Target, a MazG-like family protein from Clostridium: MENNQDLKIMVDDIEMLLDGILLSGVSVTLGGTLREVNRLAVSCDKFGLKEGASMLFKLEEALKMKRHSLNFDLDEVVKILAVLGSYVSLIKDKMKKL

Starting nanobody: QVQLQESGGGLVQAGGSLRLSCAVSGITVDELVAYWYRQAPGKQRELVAIIFNPDRQAYADSAKGRFTISRDNTKNTVYLQMDNLKPEDTAVYYCNAIKGDALYWGQGTQVTVSS

This is the structural model for those sequences.
């Protein structure tokens, strides 16, 4: 019960992160956003959600390229956001059946 | 083979509306994450709207409140309804779709908003 509540909070936080990135525009990234991406990636890993952790670490790396004015790949960022969004939806559906 | 074909672009007066369509063949639209992006001459691509699995959408700040992304599984088509159009919305609009690791894209449709 308590572990499910912590998992729900983490999943809600990931959903809010994805929405925030999309709302602010993919091409605008703040340092606080990068710290939150890393925090949630580590949290996913601790919960054993290895696919979620991997996707969040990839998102962090892709967004760092934009912040540092390197070769930013919009399609890669959108792909990661799309896959994370689907992943969150799947987890929320499974949690609903518990 | 998977194909995405955009239609519905054109010339419209400021304040007007357009509905873009992205007809999908070769896979079912309910298996996709779909998005629209736009690119004006000399500018970077801008994500406009994305639709995940059936009940979740997100919008760029520039589109929120004016644009609506949707899909019709019966017609295997993704839509972008664009209302209250502004000259700064002038761009080529592209429909893209993702299934797993695969990225699919259309050829683009021109939207021109005159003042």
């Amino acid at each position: 019960m308590e572990n499910n509540q912590d998992l729900k909070i983490m999943v809600d936080d990931i959903e809010m992160l994805l929405d925030g990135i999309l709302l602010s525009g993919v091409s605008v990234t703040l340092g606080g956003t990068l710290r939150e991406v890393n925090r949630l990636a580590v949290s996913c890993d601790k919960f054993g959600l290895k696919e979620g952790a991997s996707m969040l670490f990839k998102l962090e790396e892709a967004l760092k390229m934009k912040r540092h004015s390197l070769n930013f790949d919009l399609d890669e960022v959108v792909k990661i956001l799309a896959v994370l969004g689907s992943y969150v939806s799947l987890i929320k559906d499974k949690m609903k059946k518990l | 083979q998977v194909q995405l074909q955009e239609s519905g672009g054109g010339l419209v007066q400021a304040g007007g509306s357009l509905r873009l369509s992205c007809a999908v063949s070769g896979i079912t639209v309910d298996e996709l994450v779909a998005y629209w992006y736009r690119q004006a001459p000399g500018k970077q691509r801008e994500l406009v709207a994305i639709i995940f699995n059936p009940d979740r959408q997100a919008y760029a700040d520039s589109a929120k409140g004016r644009f609506t992304i949707s899909r019709d599984n019966t017609k295997n088509t993704v839509y972008l309804q664009m209302d209250n159009l502004k000259p700064e919305d002038t761009a080529v609009y592209y429909c893209n779709a993702i299934k797993g690791d695969a990225l699919y894209w259309g050829q683009g449709t021109q939207v021109t908003v005159s003042s």

The site is mostly helical. One stretch of the target presents Glu15, Asp19, Leu22 and Leu23, and another runs from Asp75 to Asp93. The starting nanobody reaches the first mainly through CDR2, while all three CDRs meet the second. Residues are numbered sequentially along each chain, without an antibody numbering scheme. All structures and outcomes here are computed predictions, and no binding has been measured.

## Candidate 1

What happens when CDR1 changes valine 33 to glutamine?

Predicted binding is reduced. Val33 rests against the target's Ala82, whereas the glutamine variant has no reliable placement. A longer, polar side chain probably suits this small nonpolar contact poorly.

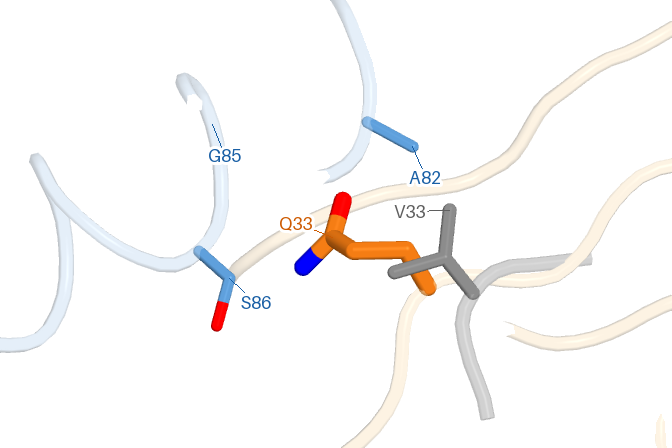
Valine 33 to glutamine near target Ala82, Gly85 and Ser86, with the old side chain gray, the new one orange and target residues blue. These views use one predicted model apiece and draw its polar contacts as dashes; some don't hold up in repeat predictions, and the text doesn't count them.

## Candidate 2

How does isoleucine 98 to tyrosine, in CDR3, compare?

It ranks higher and becomes the running best. Ile98 lies against the target's Lys79. Tyr98 keeps that contact, adds packing on Asp75 and hydrogen bonds to the Asp75 backbone. This extra reach seems to outweigh the loss of a backbone hydrogen bond between the nanobody's Asp101 and Lys79.

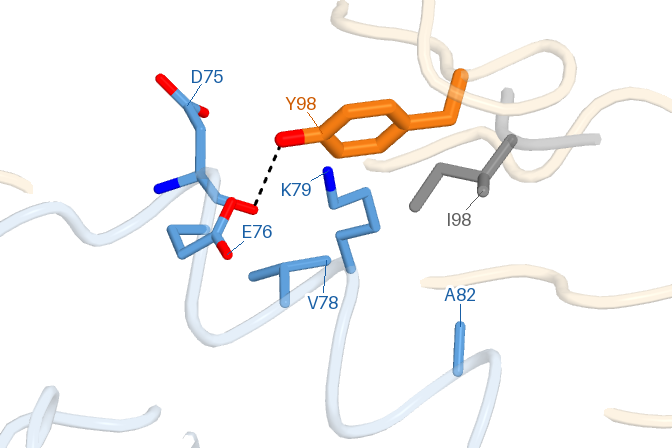
Isoleucine 98 to tyrosine beside target Asp75 and Lys79.

## Candidate 3

With Tyr98 carried forward, what does leucine 103 to methionine do in CDR3?

Predicted binding is reduced. Leu103 leans on the target's Asp75, but with methionine the complex is uncertain. Both are hydrophobic, so leucine's branched shape may matter.

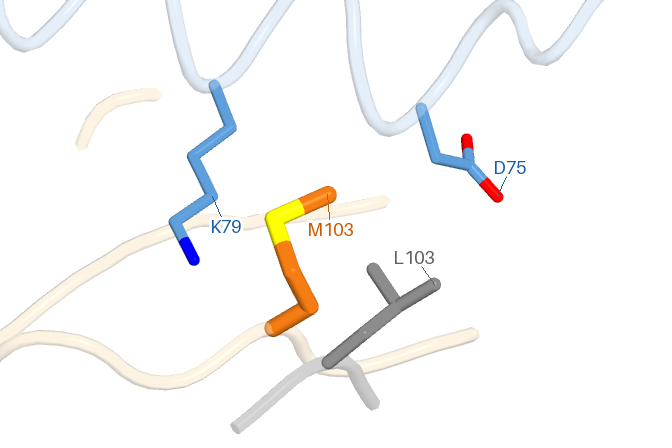
Leucine 103 to methionine near target Asp75 and Lys79.

## Candidate 4

What follows from combining valine 33 to aspartate, asparagine 96 to valine and tyrosine 98 to arginine?

The candidate ranks far lower, and no dependable pose emerges. It puts a charge where Val33 meets the target's Ala82, and replaces Asn96 and Tyr98, which both hydrogen bond to the target's Asp75. Any of these could contribute.

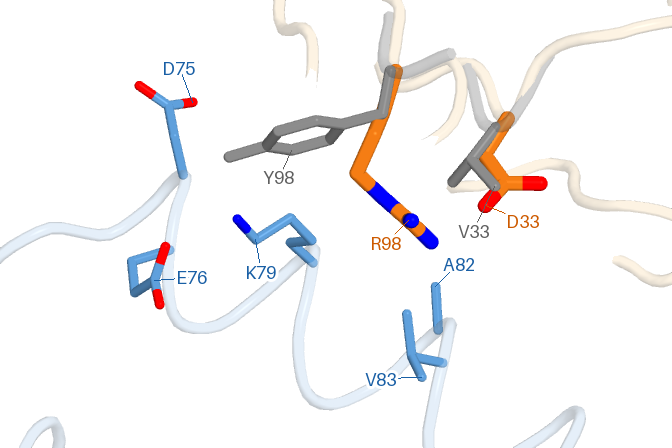
Tyrosine 98 to arginine and valine 33 to aspartate, overlaid on the earlier pose near target Asp75, Lys79 and Ala82.

## Candidate 5

How does tyrosine 98 to lysine fare?

Predicted binding is greatly reduced, leaving no trustworthy arrangement. Lysine might pair with the target's Asp75, but it also brings a positive charge beside Lys79, whose hydrocarbon stem probably prefers the tyrosine ring.

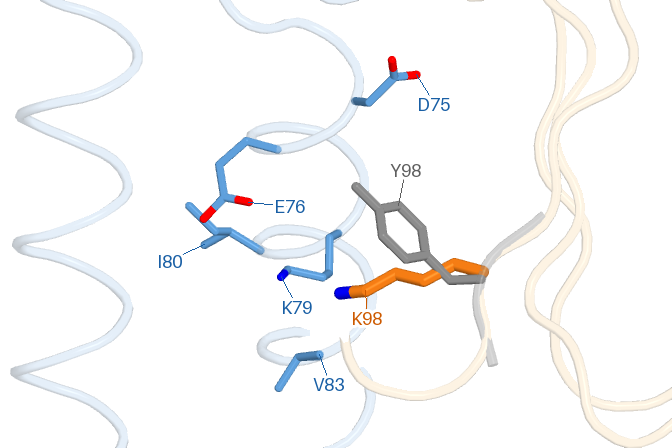
Tyrosine 98 to lysine, overlaid on the earlier pose near target Asp75, Glu76 and Lys79.

## Candidate 6

What about valine 33 to glutamate, phenylalanine 52 to tyrosine and tyrosine 98 to tryptophan together?

This candidate ranks much lower and cannot be placed reliably. Val33 and Phe52 share the target's Ala82, and Phe52 also touches Leu22, so polarity is added at a nonpolar patch. Tryptophan also lacks the hydroxyl of Tyr98. The effects cannot be separated.

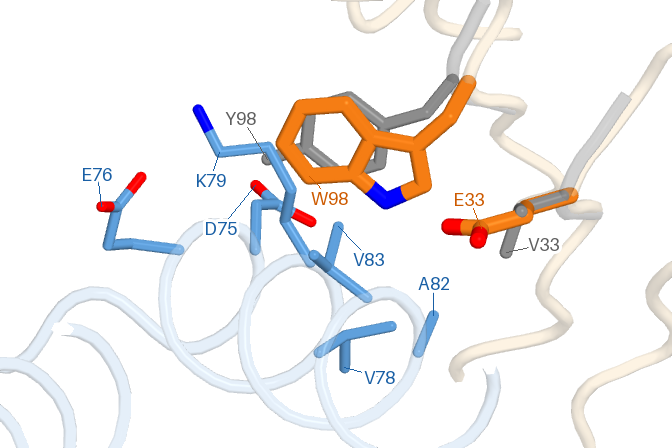
Tyrosine 98 to tryptophan and valine 33 to glutamate, overlaid on the earlier pose near target Asp75, Lys79 and Ala82.

## Candidate 7

Where does tyrosine 98 to asparagine rank?

Far lower, with the pose unresolved. Asparagine can form hydrogen bonds, but it offers little nonpolar surface to replace the ring lying along the target's Asp75 and Lys79.

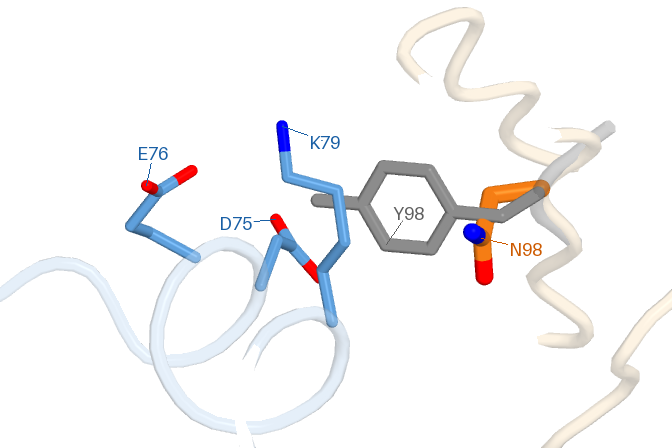
Tyrosine 98 to asparagine, overlaid on the earlier pose near target Asp75 and Lys79.

## Candidate 8

What is the effect of tyrosine 35 to asparagine in CDR1?

Predicted binding is sharply reduced. Tyr35 covers the target's Val78 and hydrogen bonds to Asp75, while the variant finds no convincing fit. A short amide is probably poor cover for valine.

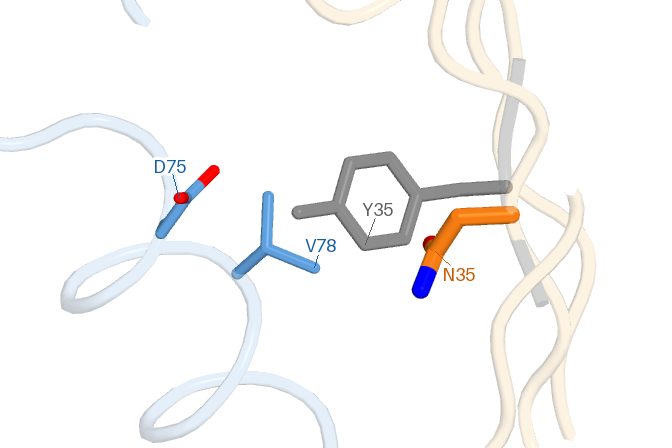
Tyrosine 35 to asparagine near target Asp75 and Val78.

## Candidate 9

And tyrosine 35 to lysine?

It ranks far lower too, again without a reliable complex. A salt bridge to the target's Asp75 is conceivable, but the charge would replace a ring against nonpolar Val78, which is likely costly.

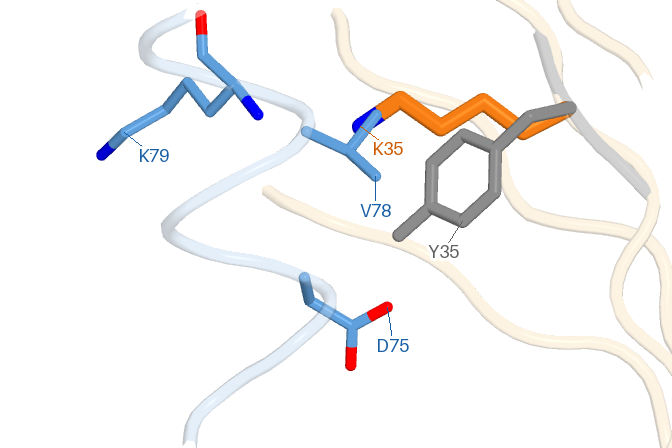
Tyrosine 35 to lysine, overlaid on the earlier pose near target Asp75, Val78 and Lys79.

## Candidate 10

What does tyrosine 98 to glutamine do?

Predicted binding is much reduced, and the placement is uncertain. Glutamine reaches farther than asparagine, yet apparently cannot replace the ring's packing on the target's Asp75 and Lys79 either.

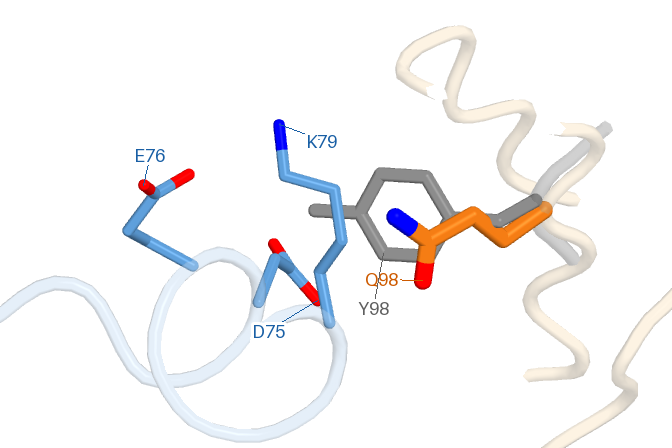
Tyrosine 98 to glutamine, overlaid on the earlier pose near target Asp75 and Lys79.

## Candidate 11

How does tyrosine 98 to arginine behave on its own?

The candidate ranks far lower and has no settled pose. As with lysine, a positive charge replaces the ring beside the target's Lys79. This mutation alone is enough for a large drop, though that does not clear the other mutations in candidate 4.

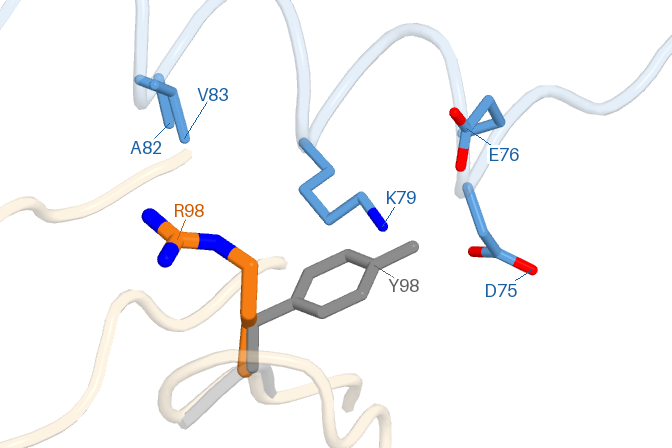
Tyrosine 98 to arginine, overlaid on the earlier pose near target Asp75, Glu76 and Lys79.

## Candidate 12

What comes of tyrosine 59 to leucine, tyrosine 98 to phenylalanine and aspartate 101 to tyrosine?

Predicted binding is reduced, with no firm placement. Tyr59, in CDR2, only grazes the target's Leu22 and Leu23. Phe98 keeps a ring but lacks the hydroxyl for bonding to Asp75, and Tyr101 cannot make the salt bridge that Asp101 forms with Lys79. Either loss is a plausible cause, but neither is isolated.

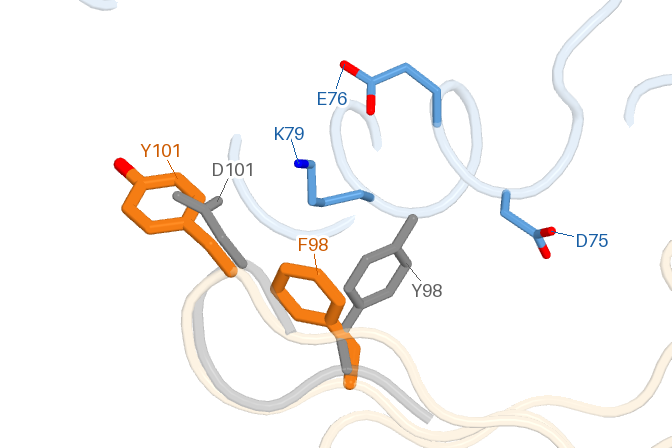
Tyrosine 98 to phenylalanine and aspartate 101 to tyrosine, overlaid on the earlier pose near target Asp75 and Lys79.

## Candidate 13

What happens with phenylalanine 52 to tyrosine alone, in CDR2?

It ranks far lower, and the complex becomes uncertain. Phe52 sits against the target's Leu22 and Ala82. The only addition is a hydroxyl, suggesting that this spot has no room or no partner for a polar group.

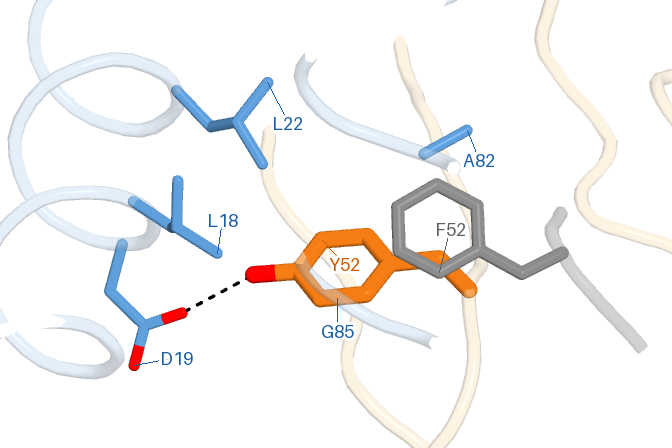
Phenylalanine 52 to tyrosine near target Leu22, Ala82 and Gly85.

## Candidate 14

How do asparagine 53 to isoleucine, alanine 58 to leucine and tyrosine 98 to valine work together?

Predicted binding is greatly improved, making this the running best. The nanobody shifts on the target. In CDR2, Asn53 has no steady contact, whereas Ile53 makes a backbone hydrogen bond to the target's Ser86. Ala58 touches only Leu22, while Leu58 spans Asp19, Leu22 and Leu23. Val98 gives up the tyrosine's hold on Asp75 and rests on Lys79 and Ala82.

Elsewhere, the nanobody's Leu47 gains packing on Leu22, and Arg56 on Glu15. Asp101 trades its salt bridge to Lys79 for a backbone hydrogen bond, and Tyr35 loses its bond to Asp75. Better nonpolar packing may explain the gain, but no single mutation can take the credit.

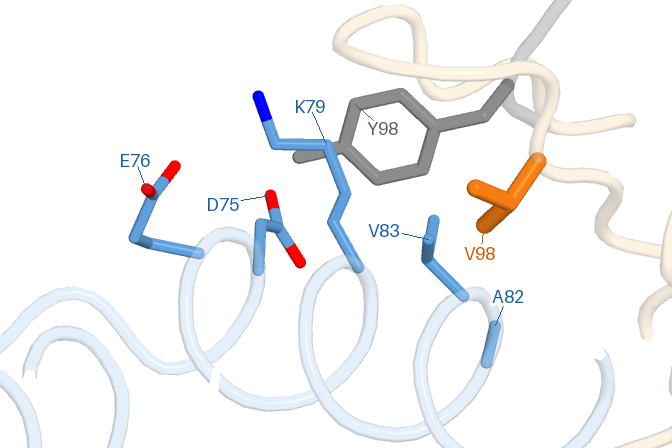
Tyrosine 98 to valine near target Asp75, Lys79 and Ala82.

## Candidate 15

With Ile53, Leu58 and Val98 carried forward, what do isoleucine 53 to serine, proline 54 to asparagine and tyrosine 59 to phenylalanine do?

The candidate ranks far lower. Ser53 only brushes the target's Ser86, losing the backbone hydrogen bond. Asn54 bonds to Ser89, which the proline merely skims, and position 59 stays marginal. The new bond evidently does not compensate, perhaps because removing proline also loosens CDR2.

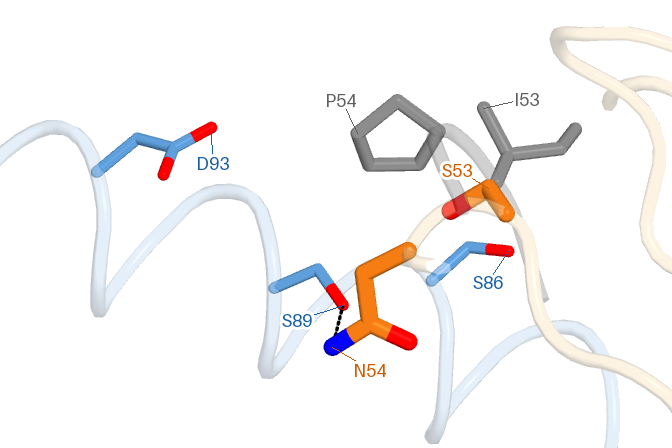
Isoleucine 53 to serine and proline 54 to asparagine near target Ser86, Ser89 and Asp93.

## Candidate 16

Where do phenylalanine 52 to glutamate, arginine 56 to leucine and leucine 103 to aspartate lead?

Predicted binding is greatly reduced, and no credible pose remains. Acids replace Phe52, which covers the target's Leu22, Ala82 and Gly85, and Leu103, which lies against Asp75 and Lys79. Leucine also cannot form Arg56's salt bridges with Glu15 and Asp19. Each could be costly.

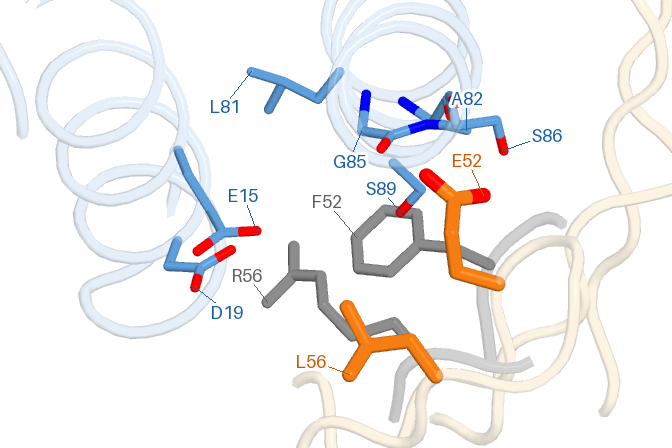
Phenylalanine 52 to glutamate and arginine 56 to leucine, overlaid on the earlier pose near target Glu15, Asp19 and Ala82.

## Candidate 17

What about phenylalanine 52 to aspartate, proline 54 to histidine and arginine 56 to asparagine?

This combination ranks much lower, with no reliable placement. Again an acid replaces the ring on the nonpolar patch, and the positive charge facing the target's Glu15 and Asp19 disappears. Pro54 makes only faint contact with Ser89 and Asp93, and its share is unknown.

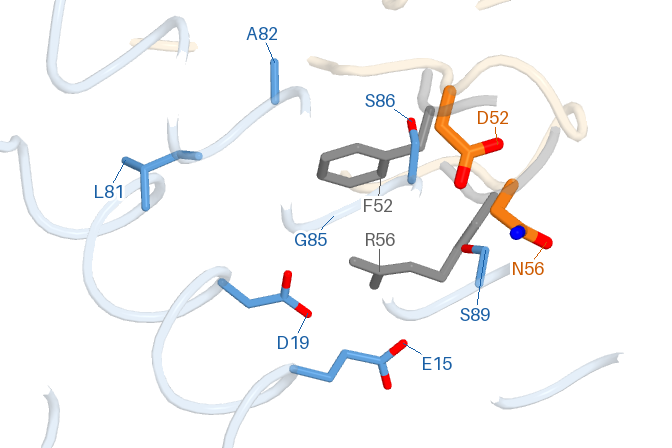
Phenylalanine 52 to aspartate and arginine 56 to asparagine, overlaid on the earlier pose near target Glu15, Asp19 and Ala82.

## Candidate 18

How does tyrosine 35 to methionine compare?

Predicted binding is improved, and this becomes the running best. In the shifted pose, Tyr35 covers the target's Val78 without bonding to Asp75. Met35 keeps that packing, the nanobody's Leu103 also reaches Val78, and framework Trp105 hydrogen bonds to Asp75, although Leu58 loses contact with Leu22. Unlike asparagine and lysine, tried in the earlier pose, methionine is nonpolar, and its slimmer shape may let neighbors settle closer.

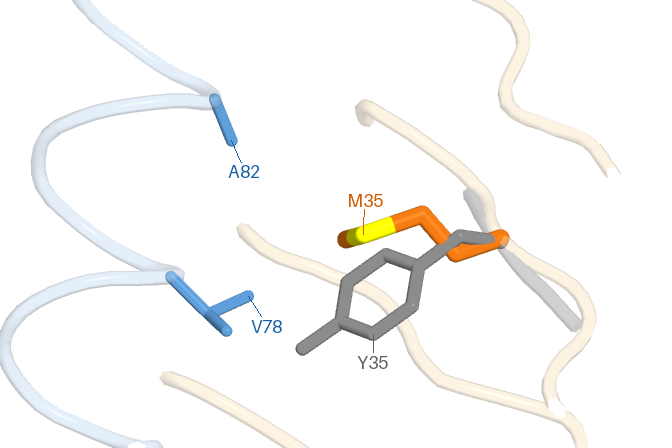
Tyrosine 35 to methionine near target Val78 and Ala82.

## Candidate 19

With Met35 carried forward, what follows from aspartate 30 to serine, isoleucine 53 to asparagine and leucine 58 to alanine?

The candidate ranks far lower. Position 30 has no steady contact either way, and Asn53 keeps the backbone hydrogen bond to the target's Ser86. Ala58, however, scarcely reaches Asp19 and Leu23, where Leu58 packs. The nanobody's Phe52 also loses Leu22, while Pro54 gains packing on Ser89. Thinner cover of the target's leucines is a likely cause, though position 58 is never tested alone.

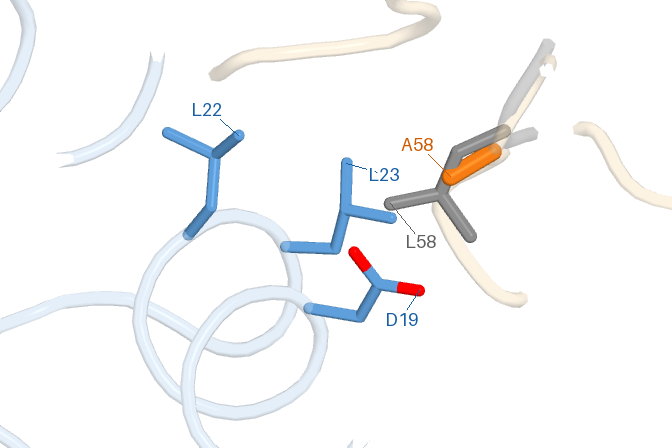
Leucine 58 to alanine near target Asp19, Leu22 and Leu23.

## What the target wants

The best design is candidate 18, which carries Met35, Ile53, Leu58 and Val98. It ranks far higher than the start, and its interface is predicted with confidence.

Its sequence: QVQLQESGGGLVQAGGSLRLSCAVSGITVDELVAMWYRQAPGKQRELVAIIFIPDRQLYADSAKGRFTISRDNTKNTVYLQMDNLKPEDTAVYYCNAVKGDALYWGQGTQVTVSS

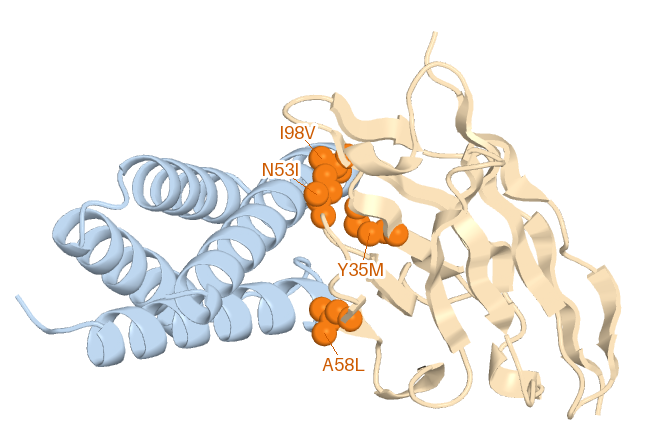
The whole final complex, with the target pale blue, the nanobody pale orange and side chains that differ from the start as orange spheres.

The predictions favor nonpolar cover across both helical stretches. The nanobody's Val33 meets the target's Ala82, Met35 meets Val78, and Leu103 lies along Asp75, Val78 and Lys79. Leu47 and Phe52 share Leu22, while Leu58 reaches Asp19 and Leu23. Position 98 appears to need hydrophobic surface against Lys79, supplied by tyrosine in the earlier pose and valine in the shifted one.

Polar contacts complete the predicted interface. The nanobody's Arg56 pairs with the target's Glu15 and Asp19, Trp105 bonds to Asp75, and Ile53 and Asp101 make backbone hydrogen bonds with Ser86 and Lys79, respectively.

The predictions disfavor glutamine at nanobody position 33, asparagine or lysine at 35, an added hydroxyl at 52, amides or positive charges at 98, and methionine at 103. Acids at 33, 52 or 103, removing Arg56 and shrinking Leu58 also look unfavorable, although that evidence comes only from combined mutations.